The target is ferrous iron transport protein A from Bacillota: MHHADTVTPENCHTHSAGGPRVPLSFVRAGKEATVQSVSGKDETKRFLGSLGLVEGAHVCVISEMNGDVIVKVKGTRVAISKSMARRVMTV

The starting antibody Fv, with VH and VL each numbered sequentially: VH: EVQLVESGGGLVQPGGSLRLSCAASGFTVRSYEMHWVRQAPGKGLEWVASINLEISSTSYADSVKGRFTISADTSKNTAYLQMNSLRAEDTAVYYCAREKEPDYDDDYDDGDAIAYWGQGTLVTVSS VL: DIQMTQSPSSLSASVGDRVTITCRASQSIGNKLAWYQQKPGKAPKLLIYSASNLQSGVPSRFSGSRSGTDFTLTISSLQPEDFATYYCQQDDSTPDTFGQGTKVEIK

Predicted complex (target, then binder):
Amino acid sequence: MHHADTVTPENCHTHSAGGPRVPLSFVRAGKEATVQSVSGKDETKRFLGSLGLVEGAHVCVISEMNGDVIVKVKGTRVAISKSMARRVMTV
Amino acid sequence: EVQLVESGGGLVQPGGSLRLSCAASGFTVRSYEMHWVRQAPGKGLEWVASINLEISSTSYADSVKGRFTISADTSKNTAYLQMNSLRAEDTAVYYCAREKEPDYDDDYDDGDAIAYWGQGTLVTVSS
Amino acid sequence: DIQMTQSPSSLSASVGDRVTITCRASQSIGNKLAWYQQKPGKAPKLLIYSASNLQSGVPSRFSGSRSGTDFTLTISSLQPEDFATYYCQQDDSTPDTFGQGTKVEIK
């Protein structure tokens, strides 16, 4: 069955607008998400920001396993543990 | 169940050293920020140090910088506080503690409050 | 470093009283403030996180609020088990500074 959120093999996109607010650790492989907010102390936010995970950033989830994700952000693939990905809220 | 058990406190002379241990169970020390917080007799709480292995971050209160070192051993699931050049004012109960897990509600700002505390271990620095 | 100025340093109250304790941050910390209760010989216990959120298992008579950099812990009707020392702590950035504490004593 297909849904309105179909993703083509060469693209990592969701349907526009109206997606649920979820932690990055819950975003499925093949989906694009936009970072809404990052939680934690300044040090944690700086760490995630150094990876490109800042408000408004577009993130493409390449693979996920039990909340650990490999994402593409600003053209770079980055591996993010479940414990860090849970601090990134996305839409 | 999260548990934290401190050990290694005792009586030491000024200028001496001690290593405190914090054995953790119910979680992995790699996944959560760990803290040491101390309380001098009859005084308030003073944050001492923290470690977050996930982001390779350690931090220290100014009063202990250069003398204390926080570390962790993931194979033993244990955090440590190496205390060197001890002074009388370092006399305190030392608590090991762990940050709270995130809350995923609509509030943007889930603080990193300290939700889990050990029983404390007493360090007495006296000549 | 962020300084947390807590007041009063102590207060005396009777069972049933409404108790208010304040804490002021030296700079903006958003809602990243926690409140702790500590009884003699025991470790601190988290009461309130993120300025106003009640920790699981904490009685609803405890509440927290924020106005700018001013934070308030309120006990709506003091119970015998609430006689303790209370601390605020900012958790916005290291060093994670605590307020000086407020001892709540039985009148």

All structures and binding effects here are computed, and only experiments could confirm them.

The first mutant has tyrosine in place of both VH Asp107 and VH Asp112, and histidine in place of VL Asp92. It comes out ahead in the prediction and becomes the reference. VL His92 keeps the backbone hydrogen bond to the target's Asp42 without putting acid against acid (residues with no VH or VL label are the target's). In CDR-H3, VH Tyr107 packs on Arg21, while VH Tyr112 trades a salt bridge to Arg87 for a hydrogen bond and packing, and leaves Lys41. Relief of repulsion plausibly helps, but no mutation is isolated.

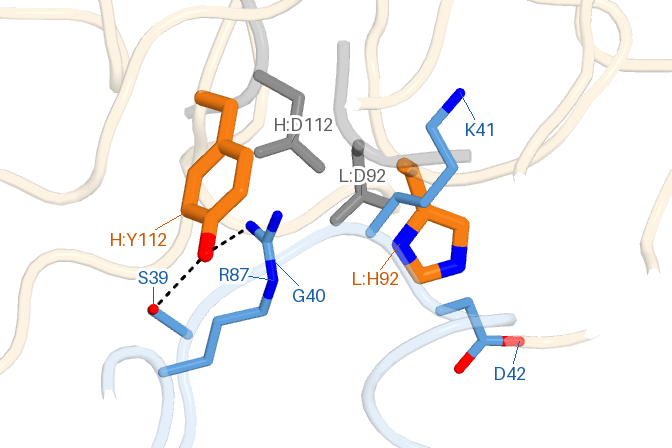
Tyrosine in place of VH Asp112 and histidine in place of VL Asp92 near Lys41, Asp42 and Arg87, with old side chains gray, new ones orange and the target blue. Each close-up shows one of several predicted models, with close polar atoms joined by dashes; the text follows the consensus of the predictions, so the two can differ.

With glutamate in place of VH His35, tryptophan in place of VH Glu54 and glutamine in place of VH Asp110, predicted binding is weaker. VH Glu35 gains a salt bridge to Lys41, but VH Gln110 gives up the one to Lys45. In CDR-H2, the tryptophan still lies against Met84 without hydrogen bonding to Ser81. The polar losses may outweigh the gain.

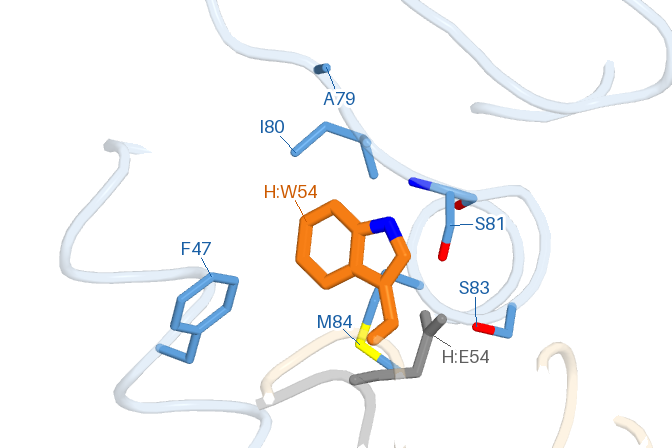
Tryptophan in place of VH Glu54, with Phe47, Ser81, Ser83 and Met84.

Phenylalanine in place of VH Tyr108, with aspartate in place of VH Tyr112, is predicted to improve binding, and both are kept. Either ring at VH 108 only grazes Arg21. The restored VH Asp112 regains its salt bridge to Arg87 and its hydrogen bond to the Lys41 backbone, suggesting that this basic patch prefers a small acid and that the earlier tyrosine was a passenger.

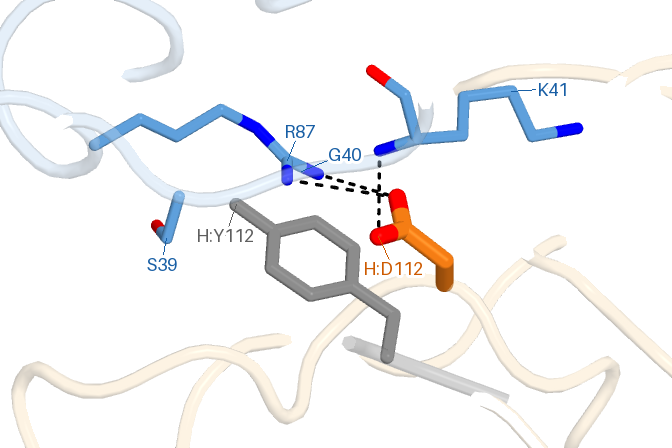
Aspartate in place of VH Tyr112, with Gly40, Lys41 and Arg87.

Arginine in place of VH Tyr107 and tyrosine in place of VH Phe108 leave predicted binding essentially unchanged, so the reference stands. Neither new residue holds a steady contact. The packing of VH Tyr107, by now against Pro23 and Phe26, appears dispensable.

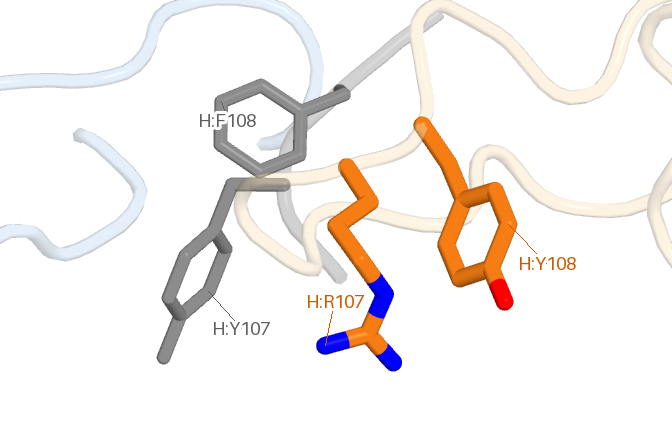
Arginine in place of VH Tyr107 and tyrosine in place of VH Phe108, with the old binder overlaid on the new pose and no target residue close enough to draw.

A mutant with tyrosine in place of VH Asp109 and glutamine in place of VH Asp112 comes out behind in the prediction. The backbone of VH Tyr109 hydrogen bonds to Ser39, and the glutamine bonds to Thr44 and the Lys41 backbone. An amide cannot keep the salt bridge to Arg87, however, and removing acids beside a basic surface may be the cost.

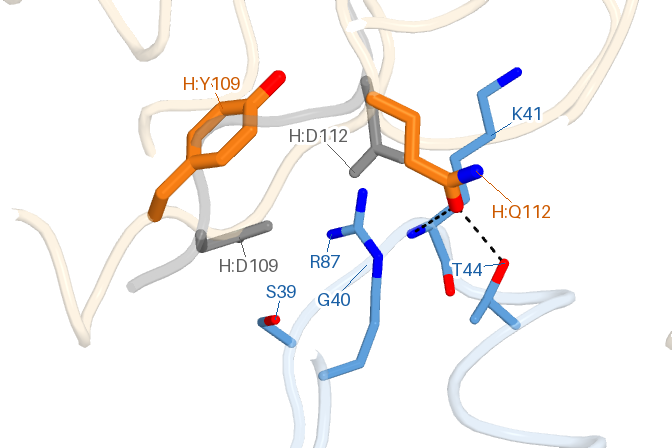
Glutamine in place of VH Asp112 and tyrosine in place of VH Asp109, with Ser39, Lys41, Thr44 and Arg87.

In CDR-L3, lysine in place of VL His92 and aspartate in place of VL Thr94 are predicted to boost binding, making this the reference. The lysine keeps the backbone bond to Asp42 and adds packing and a salt bridge there. The aspartate pairs with Lys41, although it loses threonine's side-chain hydrogen bond to Glu43 and brings like charges together. The loop now offers opposite charges to neighbouring target residues, and either could account for the gain.

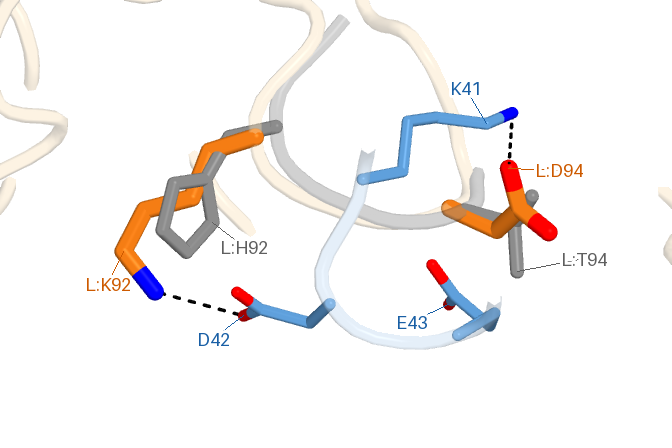
Aspartate in place of VL Thr94 and lysine in place of VL His92, with Lys41, Asp42 and Glu43.

Next come histidine in place of VH Ser31, serine in place of VL Asp91 and glutamate in place of VL Asp96. Predicted binding is about the same, and none is adopted. VH 31 and VL 91 remain at the fringes of Ser83 and Lys41 respectively, while the longer acid at VL 96 preserves the salt bridge to Lys41.

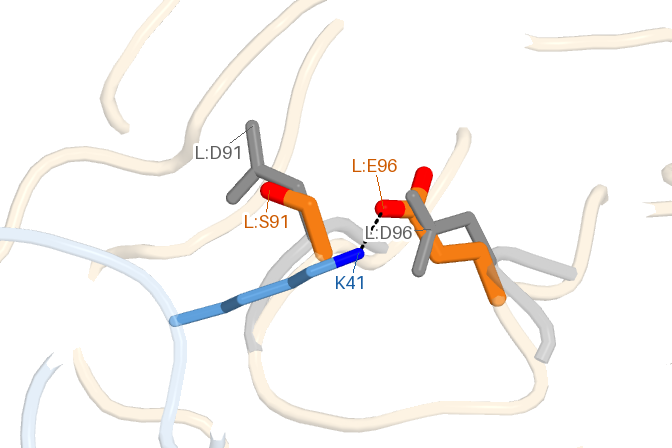
Glutamate in place of VL Asp96 and serine in place of VL Asp91, with Lys41.

Aspartate in place of VH Ser31 and valine in place of VH Glu54 make no clear difference to the prediction and are set aside. The aspartate finds no stable partner. Valine keeps the Met84 packing but cannot hydrogen bond to Ser81 or Ser83. Those bonds seem expendable, so the earlier tryptophan mutant may have suffered more from bulk or from its companion mutations.

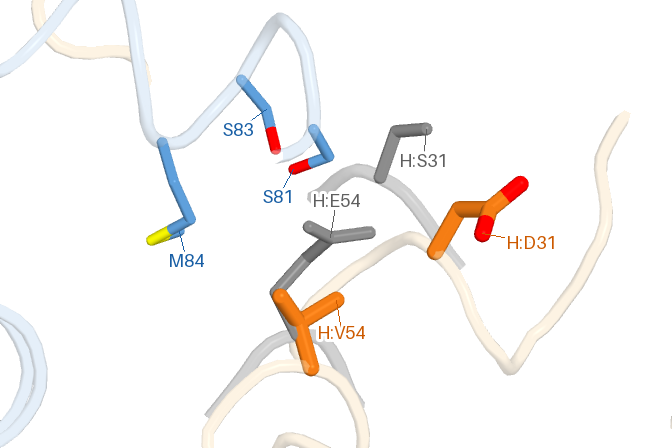
Valine in place of VH Glu54 and aspartate in place of VH Ser31, with Ser81, Ser83 and Met84.

With asparagine in place of VH Phe108 and threonine in place of VH Asp109, predicted binding holds level and the reference stays. The phenylalanine had settled against Ser39, Arg87 and Met89, contacts that asparagine loses. Threonine may compensate by hydrogen bonding to Ser39 and packing on Met89.

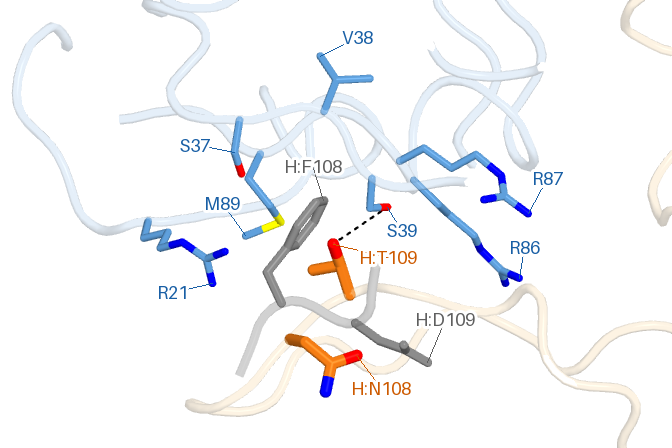
Asparagine in place of VH Phe108 and threonine in place of VH Asp109, with Ser39, Arg87 and Met89.

Leucine in place of VH Pro102, with histidine in place of VL Asp96, also changes little in the prediction and is not retained. Where proline only brushed Arg86, leucine packs on Arg86 and Arg87 and makes a backbone hydrogen bond to the former. Histidine reduces the Lys41 salt bridge to a hydrogen bond, so gain and loss may cancel.

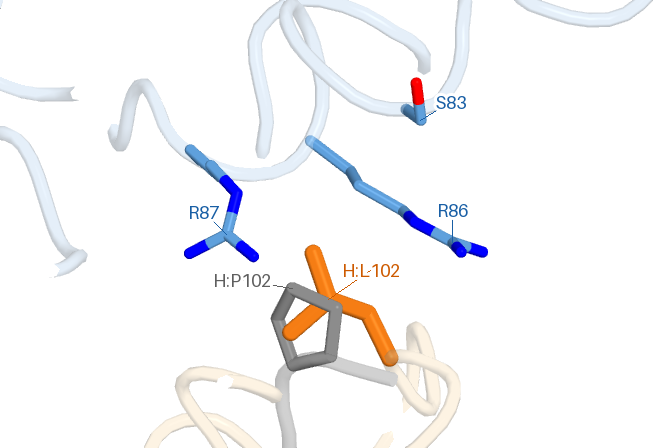
Leucine in place of VH Pro102, with Ser83, Arg86 and Arg87.

For phenylalanine in place of VH Tyr104 and aspartate in place of VL Lys92, predicted binding is sharply reduced. Lacking the hydroxyl, the ring loses its hydrogen bond to the Arg86 backbone and shifts from Pro23 and Arg86 to Phe26 and Lys82. The aspartate loses all the lysine's contacts with Asp42, as charge repulsion would suggest, and VL Ser93 comes away from that residue too. Both loops are disturbed, so the blame cannot be apportioned.

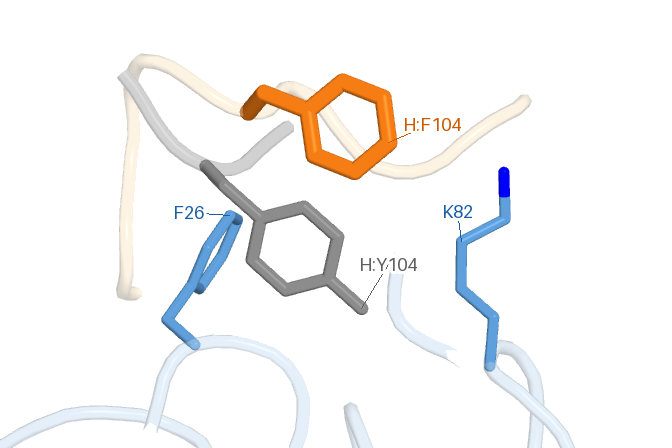
Phenylalanine in place of VH Tyr104, with Phe26 and Lys82 and the old binder overlaid on the new pose.

Valine in place of VH Phe108 and phenylalanine in place of VL Lys92 are predicted to impair binding. Valine loses the packing around Met89, and VL Phe92 holds Asp42 through the backbone alone. Because the mutant with VH Asn108 tolerated losing that packing, the missing salt bridge is the likelier cause.

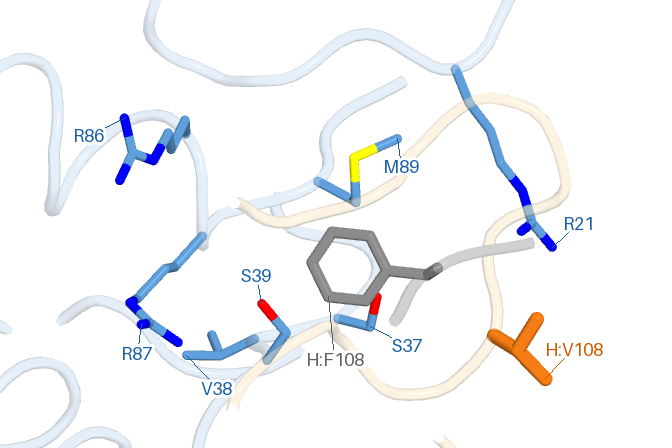
Valine in place of VH Phe108, with Ser39, Arg87 and Met89.

Putting isoleucine in place of both VH Glu99 and VL Ser93 leaves predicted binding much as it was, and the reference is kept. VL Ile93 rests on Asp42 as serine did. VH Ile99 forfeits a salt bridge to Arg87, perhaps affordable because VH Asp112 also pairs with that arginine.

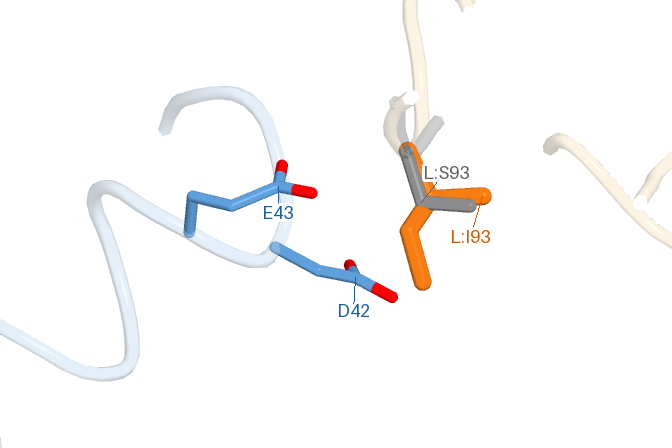
Isoleucine in place of VL Ser93, with Asp42 and Glu43.

Serine in place of VH Asp109 and tyrosine in place of VL Asp94 are neutral in the prediction and go no further. Serine drops a marginal contact with Ser39. Tyrosine replaces the Lys41 salt bridge with packing and removes the like charge beside Glu43. This tolerance hints that VL Lys92 supplied more of the earlier CDR-L3 gain.

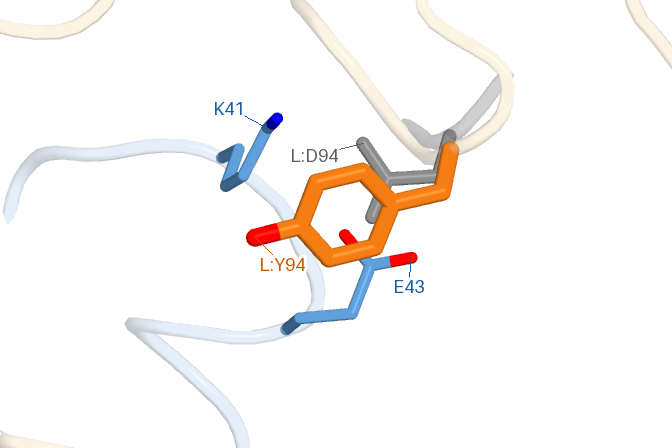
Tyrosine in place of VL Asp94, with Lys41 and Glu43.

With tyrosine in place of VH Glu101 and tryptophan in place of VH Asp112, the mutant comes out far behind in the prediction. The tyrosine reaches Arg86, where glutamate had no steady contact. Tryptophan still leans on Lys41 but loses the hydrogen bond to its backbone, the Gly40 packing and the Arg87 salt bridge. A large neutral ring seems ill suited to this polar spot.

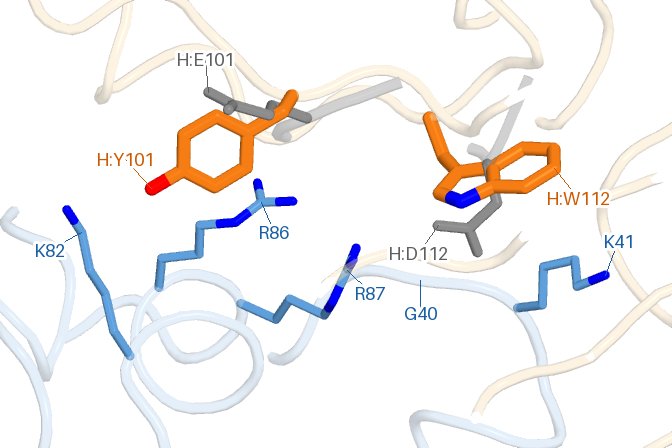
Tryptophan in place of VH Asp112 and tyrosine in place of VH Glu101, with Gly40, Lys41, Arg86 and Arg87.

When tyrosine in place of VH Glu101 is paired instead with serine in place of VH Asp109, predicted binding is unchanged and the reference remains. The tyrosine packs on Arg86 and Arg87, and the serine again makes no lasting contact. This points to the tryptophan as the main problem in the preceding mutant.

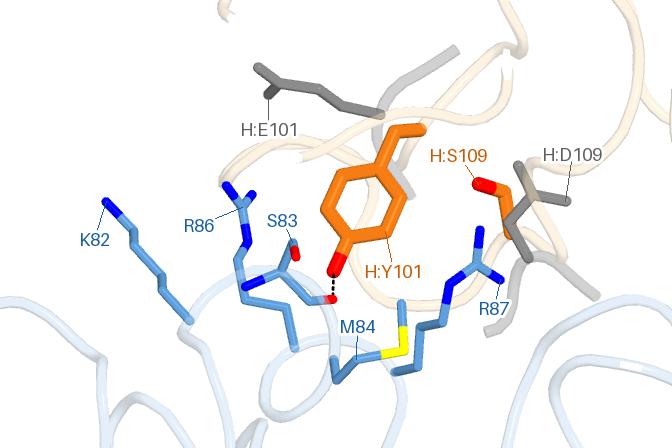
Tyrosine in place of VH Glu101 and serine in place of VH Asp109, with Arg86 and Arg87.

With aspartate in place of both VH Ser31 and VH Tyr107, predicted binding is stronger, and this becomes the reference. In CDR-H1, VH Asp31 now packs on Ser83 and makes a backbone hydrogen bond to Arg86. Neither residue at VH 107 has a steady contact, yet CDR-H3 adjusts: VH Tyr104 and VH Asp105 bond to Arg21 through their backbones, VH Phe108 reaches Val88, and VH Asp112 lets go of Arg87. VH Asp31 brought no gain alongside VH Val54, so the benefit may depend on this rearrangement or on the added negative charge overall.

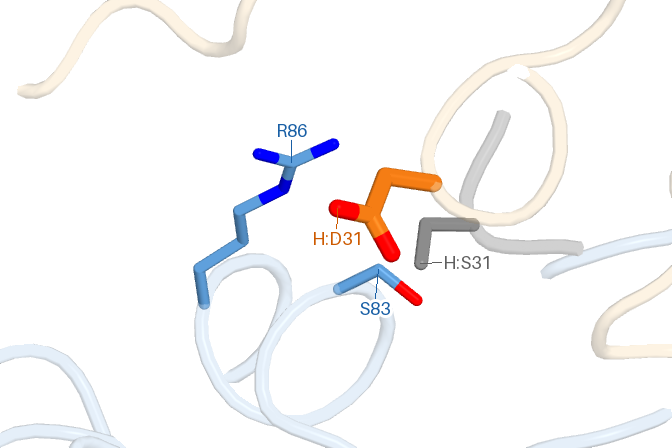
Aspartate in place of VH Ser31, with Ser83 and Arg86.

Glutamate in place of VH Asp105 and histidine in place of VL Lys92 are predicted to diminish binding. The glutamate loses the backbone bond to Arg21, and histidine keeps only the backbone bond to Asp42. VH Asp112 recovers its Arg87 salt bridge, apparently too little to compensate.

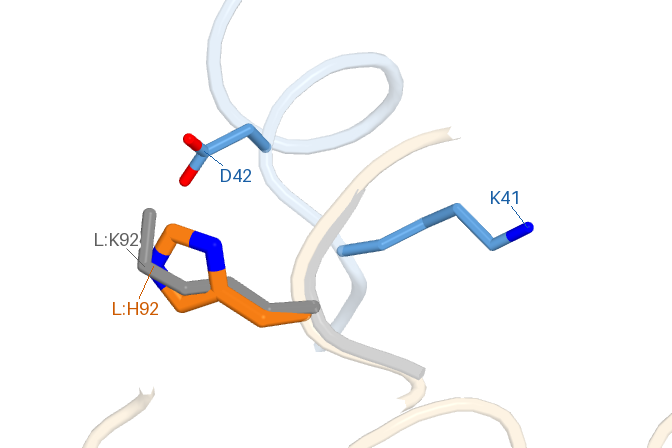
Histidine in place of VL Lys92, with Lys41 and Asp42.

The best design is therefore the reference carrying VH Asp31, VH Phe108, VL Lys92 and VL Asp94, with VH 107 and VH 112 back at their original aspartates. It comes out far ahead of the start in the prediction, with a confidently modelled interface: VH: EVQLVESGGGLVQPGGSLRLSCAASGFTVRDYEMHWVRQAPGKGLEWVASINLEISSTSYADSVKGRFTISADTSKNTAYLQMNSLRAEDTAVYYCAREKEPDYDDDFDDGDAIAYWGQGTLVTVSS VL: DIQMTQSPSSLSASVGDRVTITCRASQSIGNKLAWYQQKPGKAPKLLIYSASNLQSGVPSRFSGSRSGTDFTLTISSLQPEDFATYYCQQDKSDPDTFGQGTKVEIK

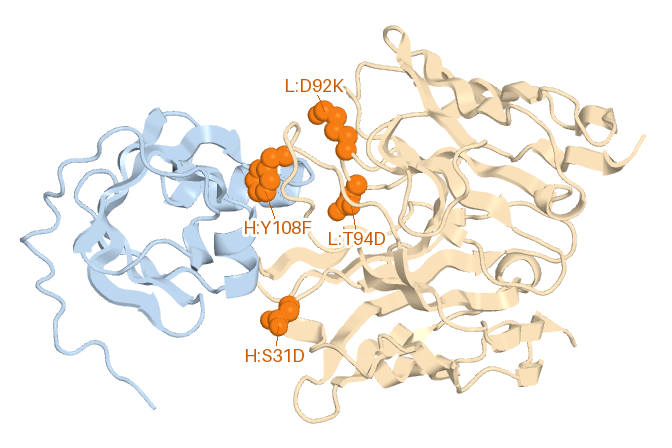
The final complex, with the target pale blue, the binder pale orange and side chains that differ from the start as orange spheres.

Against this target, the predictions favor a largely acidic binding surface with a well-placed positive charge. Lysine at VL 92 complements Asp42, and every mutant that replaced it fell behind, though each carried another mutation. Aspartate is favored at VH 112, within reach of Lys41 and Arg87. In the final model it joins VH Glu33 and VL Asp94 around Lys41, while VH Glu99 pairs with Arg87 and VH Asp109 with Lys45.

Around Arg86, the predictions favor keeping VH Tyr104, probably for both ring and hydroxyl, supported by VH Tyr32 and VH Asp31. VH Phe108 covers the strands around Val38 and Met89, and VH Ile55 packs on Phe47 and Met84, although the former seemed replaceable and the latter was never varied. VL 93, 94 and 96 appear more forgiving. The changes to avoid are an acidic or neutral residue facing Asp42 at VL 92, a neutral or bulky one at VH 112, and extra packing bought at the expense of those charge pairs.